# Antibody variants against a Stenotrophomonas helix-turn-helix protein

The target is a helix-turn-helix domain-containing protein from Stenotrophomonas. Its site consists of two short loops and the helices that flank them, with hydrophobic side chains bordered by acidic ones.

Target sequence: MLTEFGKALRKLRIDFSLTLGGLGELLGVSAAFLSAVETGRKPVPSNLLAKLQSQLPIGQETLRSLEVAAAKQMNEVVVGLGSQRNDRARELAVAFARRFDTMDAEEVEKMFAQLDKLK

Starting antibody Fv: VH: EVQLVQSGAEVKKPGSSVKVSCKASGGSLRRSAISWVRQAPGQGLEWMGGILPIHDITNYAQKFQGRVTITADESTSTAYMELSSLRSEDTAVYYCARLYYGSSPTYHLFFSWGQGTLVTVSS VL: NFMLTQPHSVSESPGKTVTISCTRSSGSIGSNNVYWYQQRPGSAPTTVIYRDNERPSGVPDRFSGSIDSSSNSASLTISGLKTEDEADYYCQSHESGLFNMVFGGGTKLTVL

Folding the sequences together gives this model.
Amino acid sequence: MLTEFGKALRKLRIDFSLTLGGLGELLGVSAAFLSAVETGRKPVPSNLLAKLQSQLPIGQETLRSLEVAAAKQMNEVVVGLGSQRNDRARELAVAFARRFDTMDAEEVEKMFAQLDKLK
Amino acid sequence: EVQLVQSGAEVKKPGSSVKVSCKASGGSLRRSAISWVRQAPGQGLEWMGGILPIHDITNYAQKFQGRVTITADESTSTAYMELSSLRSEDTAVYYCARLYYGSSPTYHLFFSWGQGTLVTVSS
Amino acid sequence: NFMLTQPHSVSESPGKTVTISCTRSSGSIGSNNVYWYQQRPGSAPTTVIYRDNERPSGVPDRFSGSIDSSSNSASLTISGLKTEDEADYYCQSHESGLFNMVFGGGTKLTVL
Repeated sequence: MLTEFGKALRKLRIDFSLTLGGLGELLGVSAAFLSAVETGRKPVPSNLLAKLQSQLPIGQETLRSLEVAAAKQMNEVVVGLGSQRNDRARELAVAFARRFDTMDAEEVEKMFAQLDKLK
Repeated sequence: EVQLVQSGAEVKKPGSSVKVSCKASGGSLRRSAISWVRQAPGQGLEWMGGILPIHDITNYAQKFQGRVTITADESTSTAYMELSSLRSEDTAVYYCARLYYGSSPTYHLFFSWGQGTLVTVSS
Repeated sequence: NFMLTQPHSVSESPGKTVTISCTRSSGSIGSNNVYWYQQRPGSAPTTVIYRDNERPSGVPDRFSGSIDSSSNSASLTISGLKTEDEADYYCQSHESGLFNMVFGGGTKLTVL
């Protein structure tokens, strides 16, 4: 009984010849915790995708597919501000978090379009 | 900056074997994927096989299956590639390449290369 | 199993810009990261681009990498060409497993 994210994560670890324990070690979590994430008994941690990207040579298409699946199984997303030195950028992050739950579908698509322009 | 130091050049007779070593200086192989790549004179890079030492998982290119053995000794931070039944077309420079992955303070998801080991197979 | 195809050679004048292509035969180029290596005669390869478009410390910013999903290819672009850029360049991706490398055939860059 794997969730959509769980199926994607299992395929990923098989593609990289990693056991559940091996992947857990790379991500700093236990095999039991990852099994719970794969089966939907635990939500996807907010930093898991960033850790996957930093630890495995996954491309942007794979990362995007994981993001879509993970979003259905996340409780939160965390934006770290510690390294951001631009006060306007820090203000933007707070304003975005405040307004996120009221964005309609059109506003969401506009935001995706803007993010796609950033390089 | 992790350095890979390989064993020295070798001259071998056809039919014999060679074992090339690759030592990771200043670090362990715990979070490393080690690949072995060769380059015949004037030719491109050819993947031979690799090992994921923490899980003792190996895989070999089909061309070398049965002739190549890749191992690692975590206590000495050294990987080995042994190629048997040598022929003149096995004359090449043999490289190890390391992909460091993990949550250590400093990590890079790109291969560091050893200096290469020339193996010459001649009668 | 897939192949990565590069042009055999490219040439361009100092100060100009060159682009070396790396086309993937099956599956998506965006599935796994692409790496680029520079190899001068008699030397080991060195990484100039990793994770599609990132530069290791010490690699000049005139080296850049990109991915194009529509042509299923990666590109290495070198602007402001210098004579020391003359080398062989290889693209590389992963098939399965962290250590399973697939190399392009290599491109000889000549700076005239």

All structures and effects on binding here are computed predictions, not measurements. Binder residues carry H: for the heavy chain or L: for the light, and target residues have no prefix. Numbering runs sequentially along each chain.

At the start, the heavy chain meets Ser17, Gly22, Glu25, Leu26 and Ser54 to Leu56. The light chain covers Asp15, Phe16 and Leu56 to Thr62. Each variant is made from the running best, initially this design.

## H:G102P+H:S103F

In CDR-H3, the backbone of H:Gly102 hydrogen-bonds to Gln55, which H:Ser103 only grazes. Against the target, this variant is predicted to perform on a par with the running best.

Proline gives up the hydrogen bond and phenylalanine finds no lasting partner. Elsewhere, H:His55 gains a bond to Thr19 and H:Leu109 leaves Ser54. The Gln55 bond seems dispensable, or its loss is offset. Neither mutation is kept.

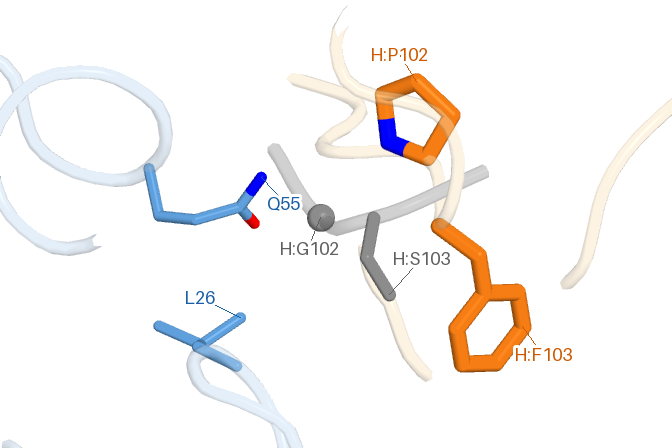
H:G102P+H:S103F near Leu26 and Gln55, with old side chains gray, new ones orange and target residues blue. The close-ups each come from a single predicted structure, whose polar contacts are dashed; the text goes by what most predictions agree on, which may be fewer bonds.

## H:L109W+L:S96M

H:Leu109 in CDR-H3 rests against Ser54, Gln55 and Leu56, while L:Ser96 in CDR-L3 brushes Asp15. Think of this pair as neutral for predicted binding.

Tryptophan retains the Ser54 and Leu56 packing and trades Gln55 for a hydrogen bond to the Ser54 backbone. Methionine lies against Asp15. There appears to be room for larger side chains but little reward, and the running best stands.

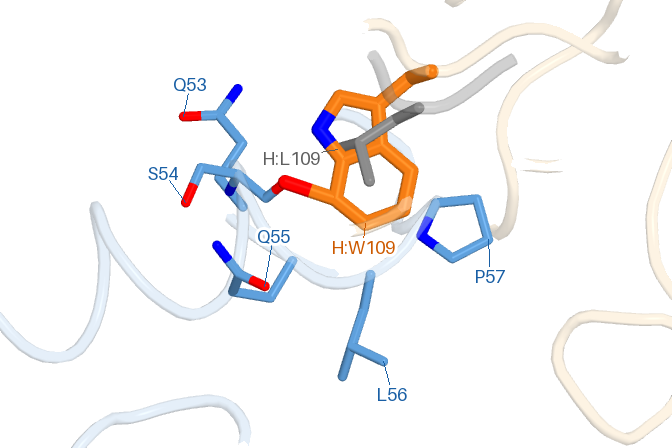
H:L109W beside the target stretch from Gln53 to Pro57.

## L:N33Y

L:Asn33 in CDR-L1 sits against Pro57, shares a backbone hydrogen bond with it, and also bonds to the Ile58 backbone. The prediction for L:N33Y: a worse binder.

The variant cannot be placed reliably on the target, so its contacts are unknown. An aromatic ring may be too bulky where the two backbones approach so closely. Asparagine stays.

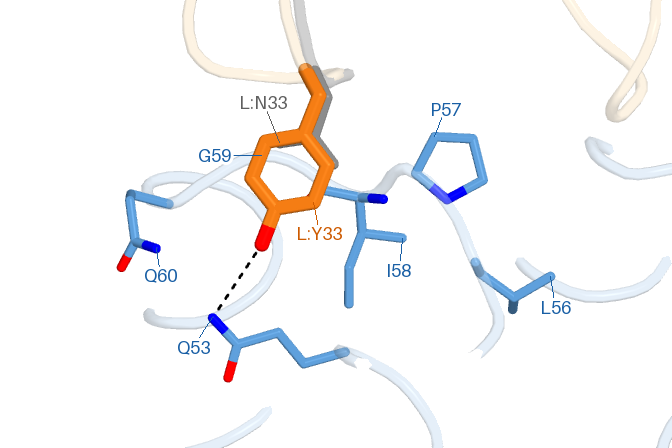
L:N33Y with target residues including Pro57, Ile58 and Gly59.

## H:H55T

Consider H:H55T, which replaces a CDR-H2 histidine lying against Gly22. It is not expected to change binding to the target.

The shorter threonine loses Gly22 and only skims Ser17, suggesting that the histidine's packing contributes little. The mutation is not carried forward.

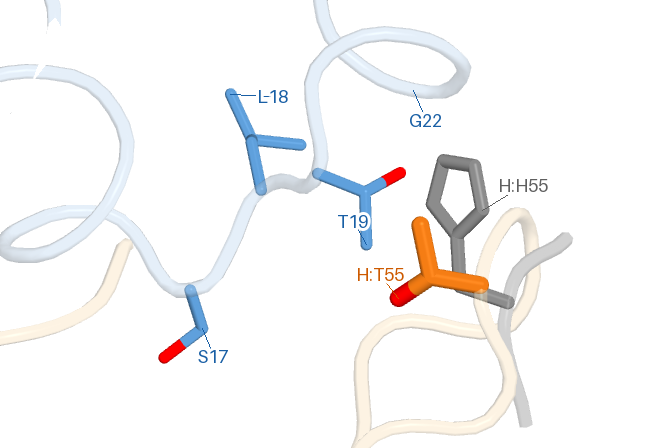
H:H55T near Ser17, Leu18, Thr19 and Gly22.

## L:N33S

This mutation shortens L:Asn33, the residue holding Pro57 and the Ile58 backbone. In the prediction, the serine form performs about as well as the running best.

Serine preserves those contacts and adds a hydrogen bond to the Pro57 backbone, while H:Leu109 loses Ser54. Taken with the tyrosine result, this suggests that a small polar residue suits the position. The running best is unchanged.

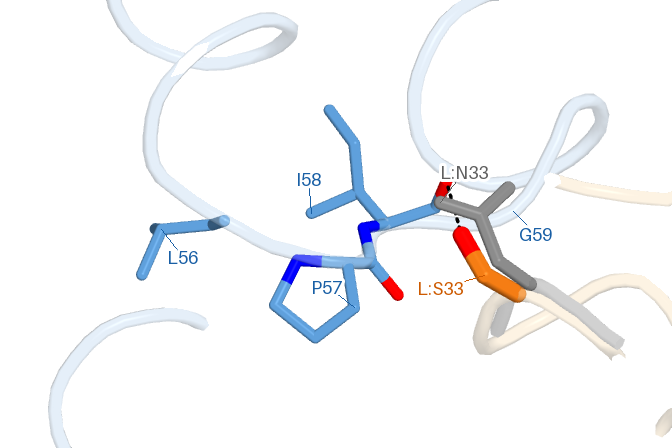
L:N33S beside the target loop from Leu56 to Gly59.

## H:I57V+L:G97A

H:Ile57 in CDR-H2 leans on Ser17, and L:Gly97 in CDR-L3 hydrogen-bonds to Asp15, backbone to backbone. The pair amounts to a neutral change in modelled binding.

Valine hardly reaches Ser17 and H:Leu109 again loses Ser54, but alanine keeps the Asp15 bond. One methyl group apparently fits without disturbing that pairing. Neither mutation is retained.

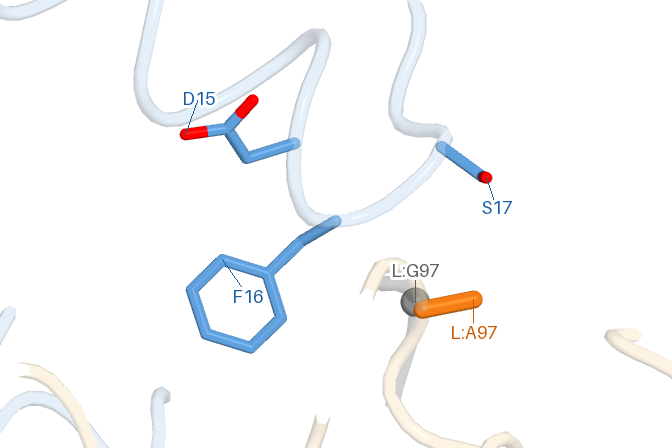
L:G97A next to Asp15, Phe16 and Ser17.

## H:Y107F+L:N32D

H:Tyr107 in CDR-H3 contacts Ser54, while L:Asn32 in CDR-L1 lightly touches Phe16 and Pro57 to Gly59. The computed result: a worse binder.

No dependable bound structure emerges to explain it. Aspartate might be repelled by nearby Asp15, or the tyrosine hydroxyl might matter. The two effects cannot be separated, and both mutations are dropped.

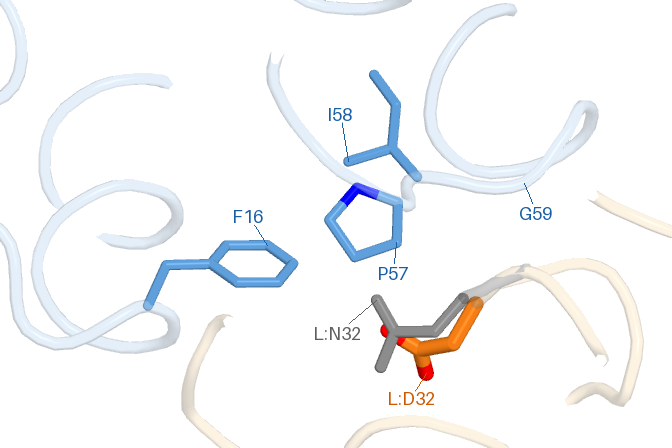
L:N32D with Phe16, Pro57, Ile58 and Gly59.

## H:H55E+L:S31H

Here H:His55, which lies against Gly22, changes along with L:Ser31 in CDR-L1, whose backbone bonds to Gly59 and Thr62. The pair is predicted to help binding to the target.

Glutamate fits against Leu18 and Thr19, hydrogen-bonding to the Thr19 side chain and the backbones of Thr19 and Gly22. A carboxylate plausibly suits this spot because backbone amides at the start of a helix lack partners. H:Arg31, H:Leu52 and H:Ile54 also gain packing, on Leu26, Ser17 and Gly22 respectively.

The new histidine touches and hydrogen-bonds to Asp15, keeping the Thr62 bond but not the one to Gly59. L:Asn33 loses its backbone bond to Pro57. Neither mutation can be credited alone, and both enter the running best.

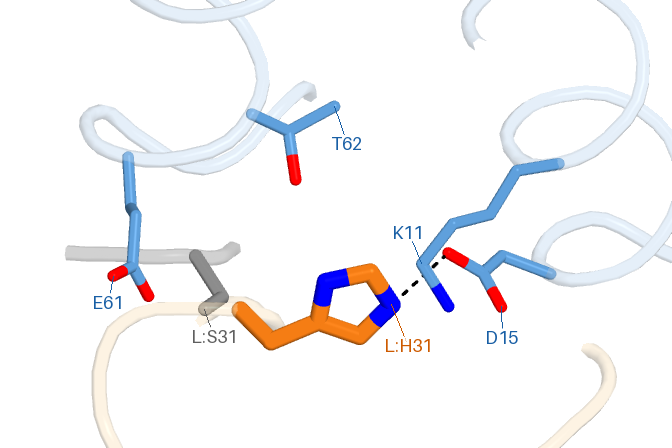
L:S31H among Lys11, Asp15, Glu61 and Thr62.

## H:L52S+H:L99M

H:Leu52 in CDR-H2 now rests on Ser17, and H:Leu99 in CDR-H3 on Pro57. Against the target, the doubly mutated form is expected to perform worse than the running best.

Neither replacement holds a steady contact. H:Arg31 loses Leu26 and H:Leu109 loses Pro57, although L:Asn33 and L:Tyr35 gain contacts with that proline. One or both leucines probably help seat the heavy chain, and both stay.

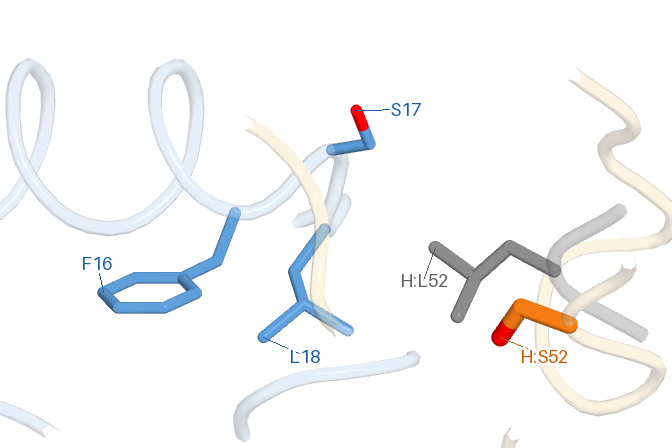
H:L52S near Phe16, Ser17 and Leu18.

## H:R30S+H:E55Q

H:Arg30 in CDR-H1 forms a salt bridge with Glu25, and H:Glu55 holds the network around Thr19. Think of this pair as a downgrade to predicted binding.

Serine loses the salt bridge. Glutamine still bonds to Thr19 but exchanges the Gly22 backbone bond for one to Ser17, and the packing by H:Arg31, H:Leu52 and H:Ile54 on Leu26, Ser17 and Gly22 disappears. Losing either charge could be responsible. The variant is set aside.

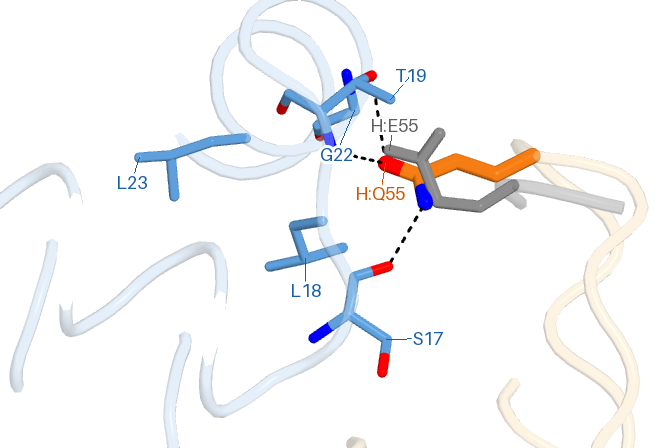
H:E55Q with Ser17, Leu18, Thr19, Gly22 and Leu23.

## L:G97K

This mutation puts a long, charged side chain on L:Gly97, the backbone partner of Asp15. L:G97K, as modelled: a worse binder.

Lysine loses that bond and merely grazes Ser17. The losses extend to L:Ser28 with Glu61, L:His31 with Thr62, and L:Leu98 with Pro57. Since alanine keeps the bond, size is the likelier problem, perhaps shifting the light chain. Glycine stays.

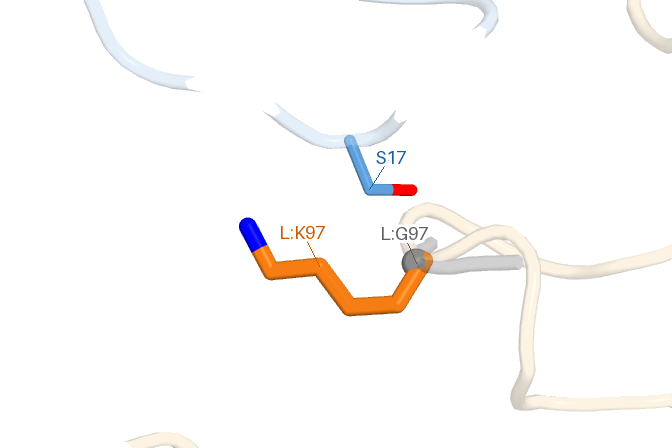
L:G97K near Ser17, with the old binder laid onto the new pose.

## L:H31S+L:N32R

Now take two neighbors: L:His31, which bonds to Asp15 and Thr62, returns to serine, and L:Asn32, in faint contact with Asp15, becomes arginine. Together they help predicted binding.

Arginine forms a salt bridge with Asp15, while serine only brushes Gly59, Glu61 and Thr62, and H:Leu109 loses Pro57. A full positive charge may serve Asp15 better than histidine does, though the arginine is not tested alone. This variant becomes the running best.

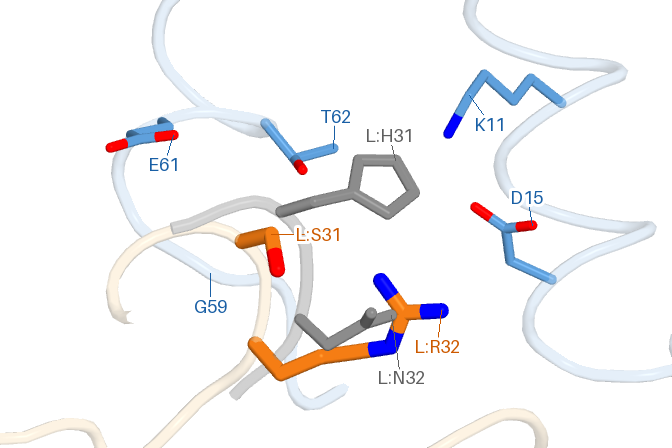
L:H31S+L:N32R with Lys11, Asp15, Gly59, Glu61 and Thr62.

## H:Y101L

H:Tyr101 in CDR-H3 lies against Leu26. The leucine form is predicted to perform better than the running best.

Leucine covers the same residue, and in the other chain L:Arg32 gains a hydrogen bond to the Asp15 backbone. A compact aliphatic side chain may fit Leu26 more comfortably, but the local contacts do not explain the gain. The mutation is carried forward.

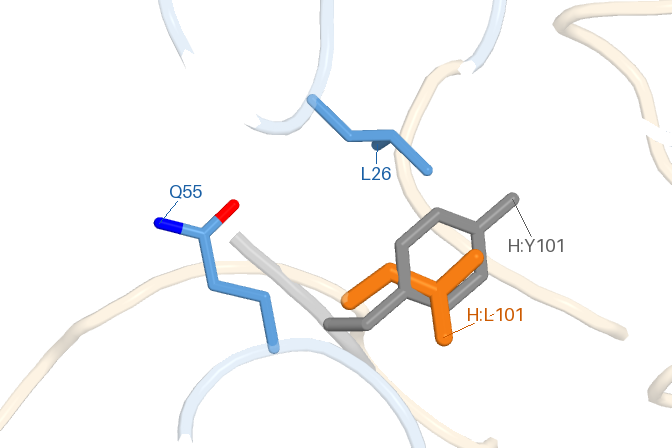
H:Y101L beside Leu26 and Gln55.

## L:R32I+L:G97Y

L:Arg32 now rests on Phe16, and both it and L:Gly97 hydrogen-bond to the Asp15 backbone. This pair is a large downgrade to computed binding.

Isoleucine makes no stable contact, and tyrosine settles on Ser17 without the Asp15 bond. H:Leu52 regains Ser17, but L:Gly30 and L:Ser31 lose their backbone pairing with Gly59 to Glu61. Bulk at L:97 probably displaces the light chain, as inferred for lysine, and removing the arginine may compound this. Neither mutation is kept.

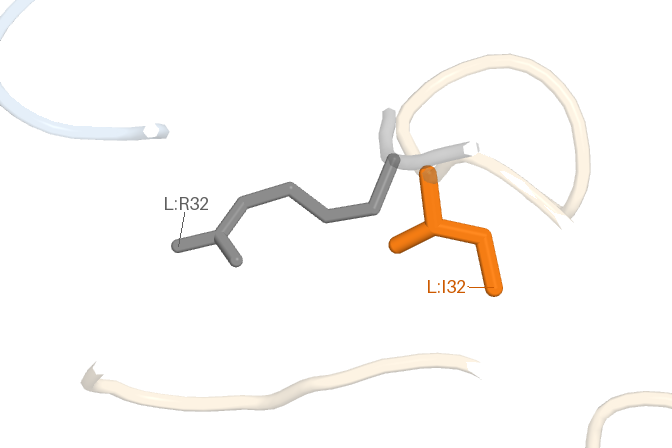
L:R32I with the old binder laid onto the new pose and no target residue close enough to draw.

## H:H55E+H:Y101L+L:N32R

The best design overall carries these three mutations. It is predicted to bind far better than the start, and its interface is modelled with confidence.

Final sequence: VH: EVQLVQSGAEVKKPGSSVKVSCKASGGSLRRSAISWVRQAPGQGLEWMGGILPIEDITNYAQKFQGRVTITADESTSTAYMELSSLRSEDTAVYYCARLYLGSSPTYHLFFSWGQGTLVTVSS VL: NFMLTQPHSVSESPGKTVTISCTRSSGSIGSRNVYWYQQRPGSAPTTVIYRDNERPSGVPDRFSGSIDSSSNSASLTISGLKTEDEADYYCQSHESGLFNMVFGGGTKLTVL

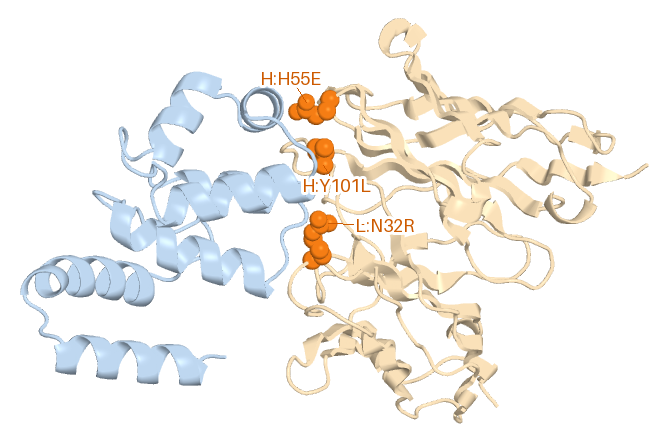
The final complex, with the target pale blue, the binder pale orange and the side chains of H:H55E+H:Y101L+L:N32R as orange spheres.

## What this target wants from a binder

On the light chain, the predictions favor close backbone pairing: L:Gly30 and L:Ser31 with Gly59 to Glu61, and glycine or alanine at L:97 with Asp15. They also favor arginine at L:32 beside Asp15 and Phe16, and a small polar residue at L:33. L:Leu98 covers Phe16, Leu56 and Pro57, though no alternative is tested.

On the heavy chain, the clearest preference is leucine over tyrosine at H:101, against Leu26. Paired mutations also support glutamate at H:55 by Thr19, arginine at H:30 opposite Glu25, and leucines at H:52 and H:99.

The predictions argue against bulky residues at L:33 and L:97 and, less certainly, against aspartate or isoleucine at L:32. Larger side chains at H:103, H:109 and L:96 bring no predicted benefit in the pairs tried.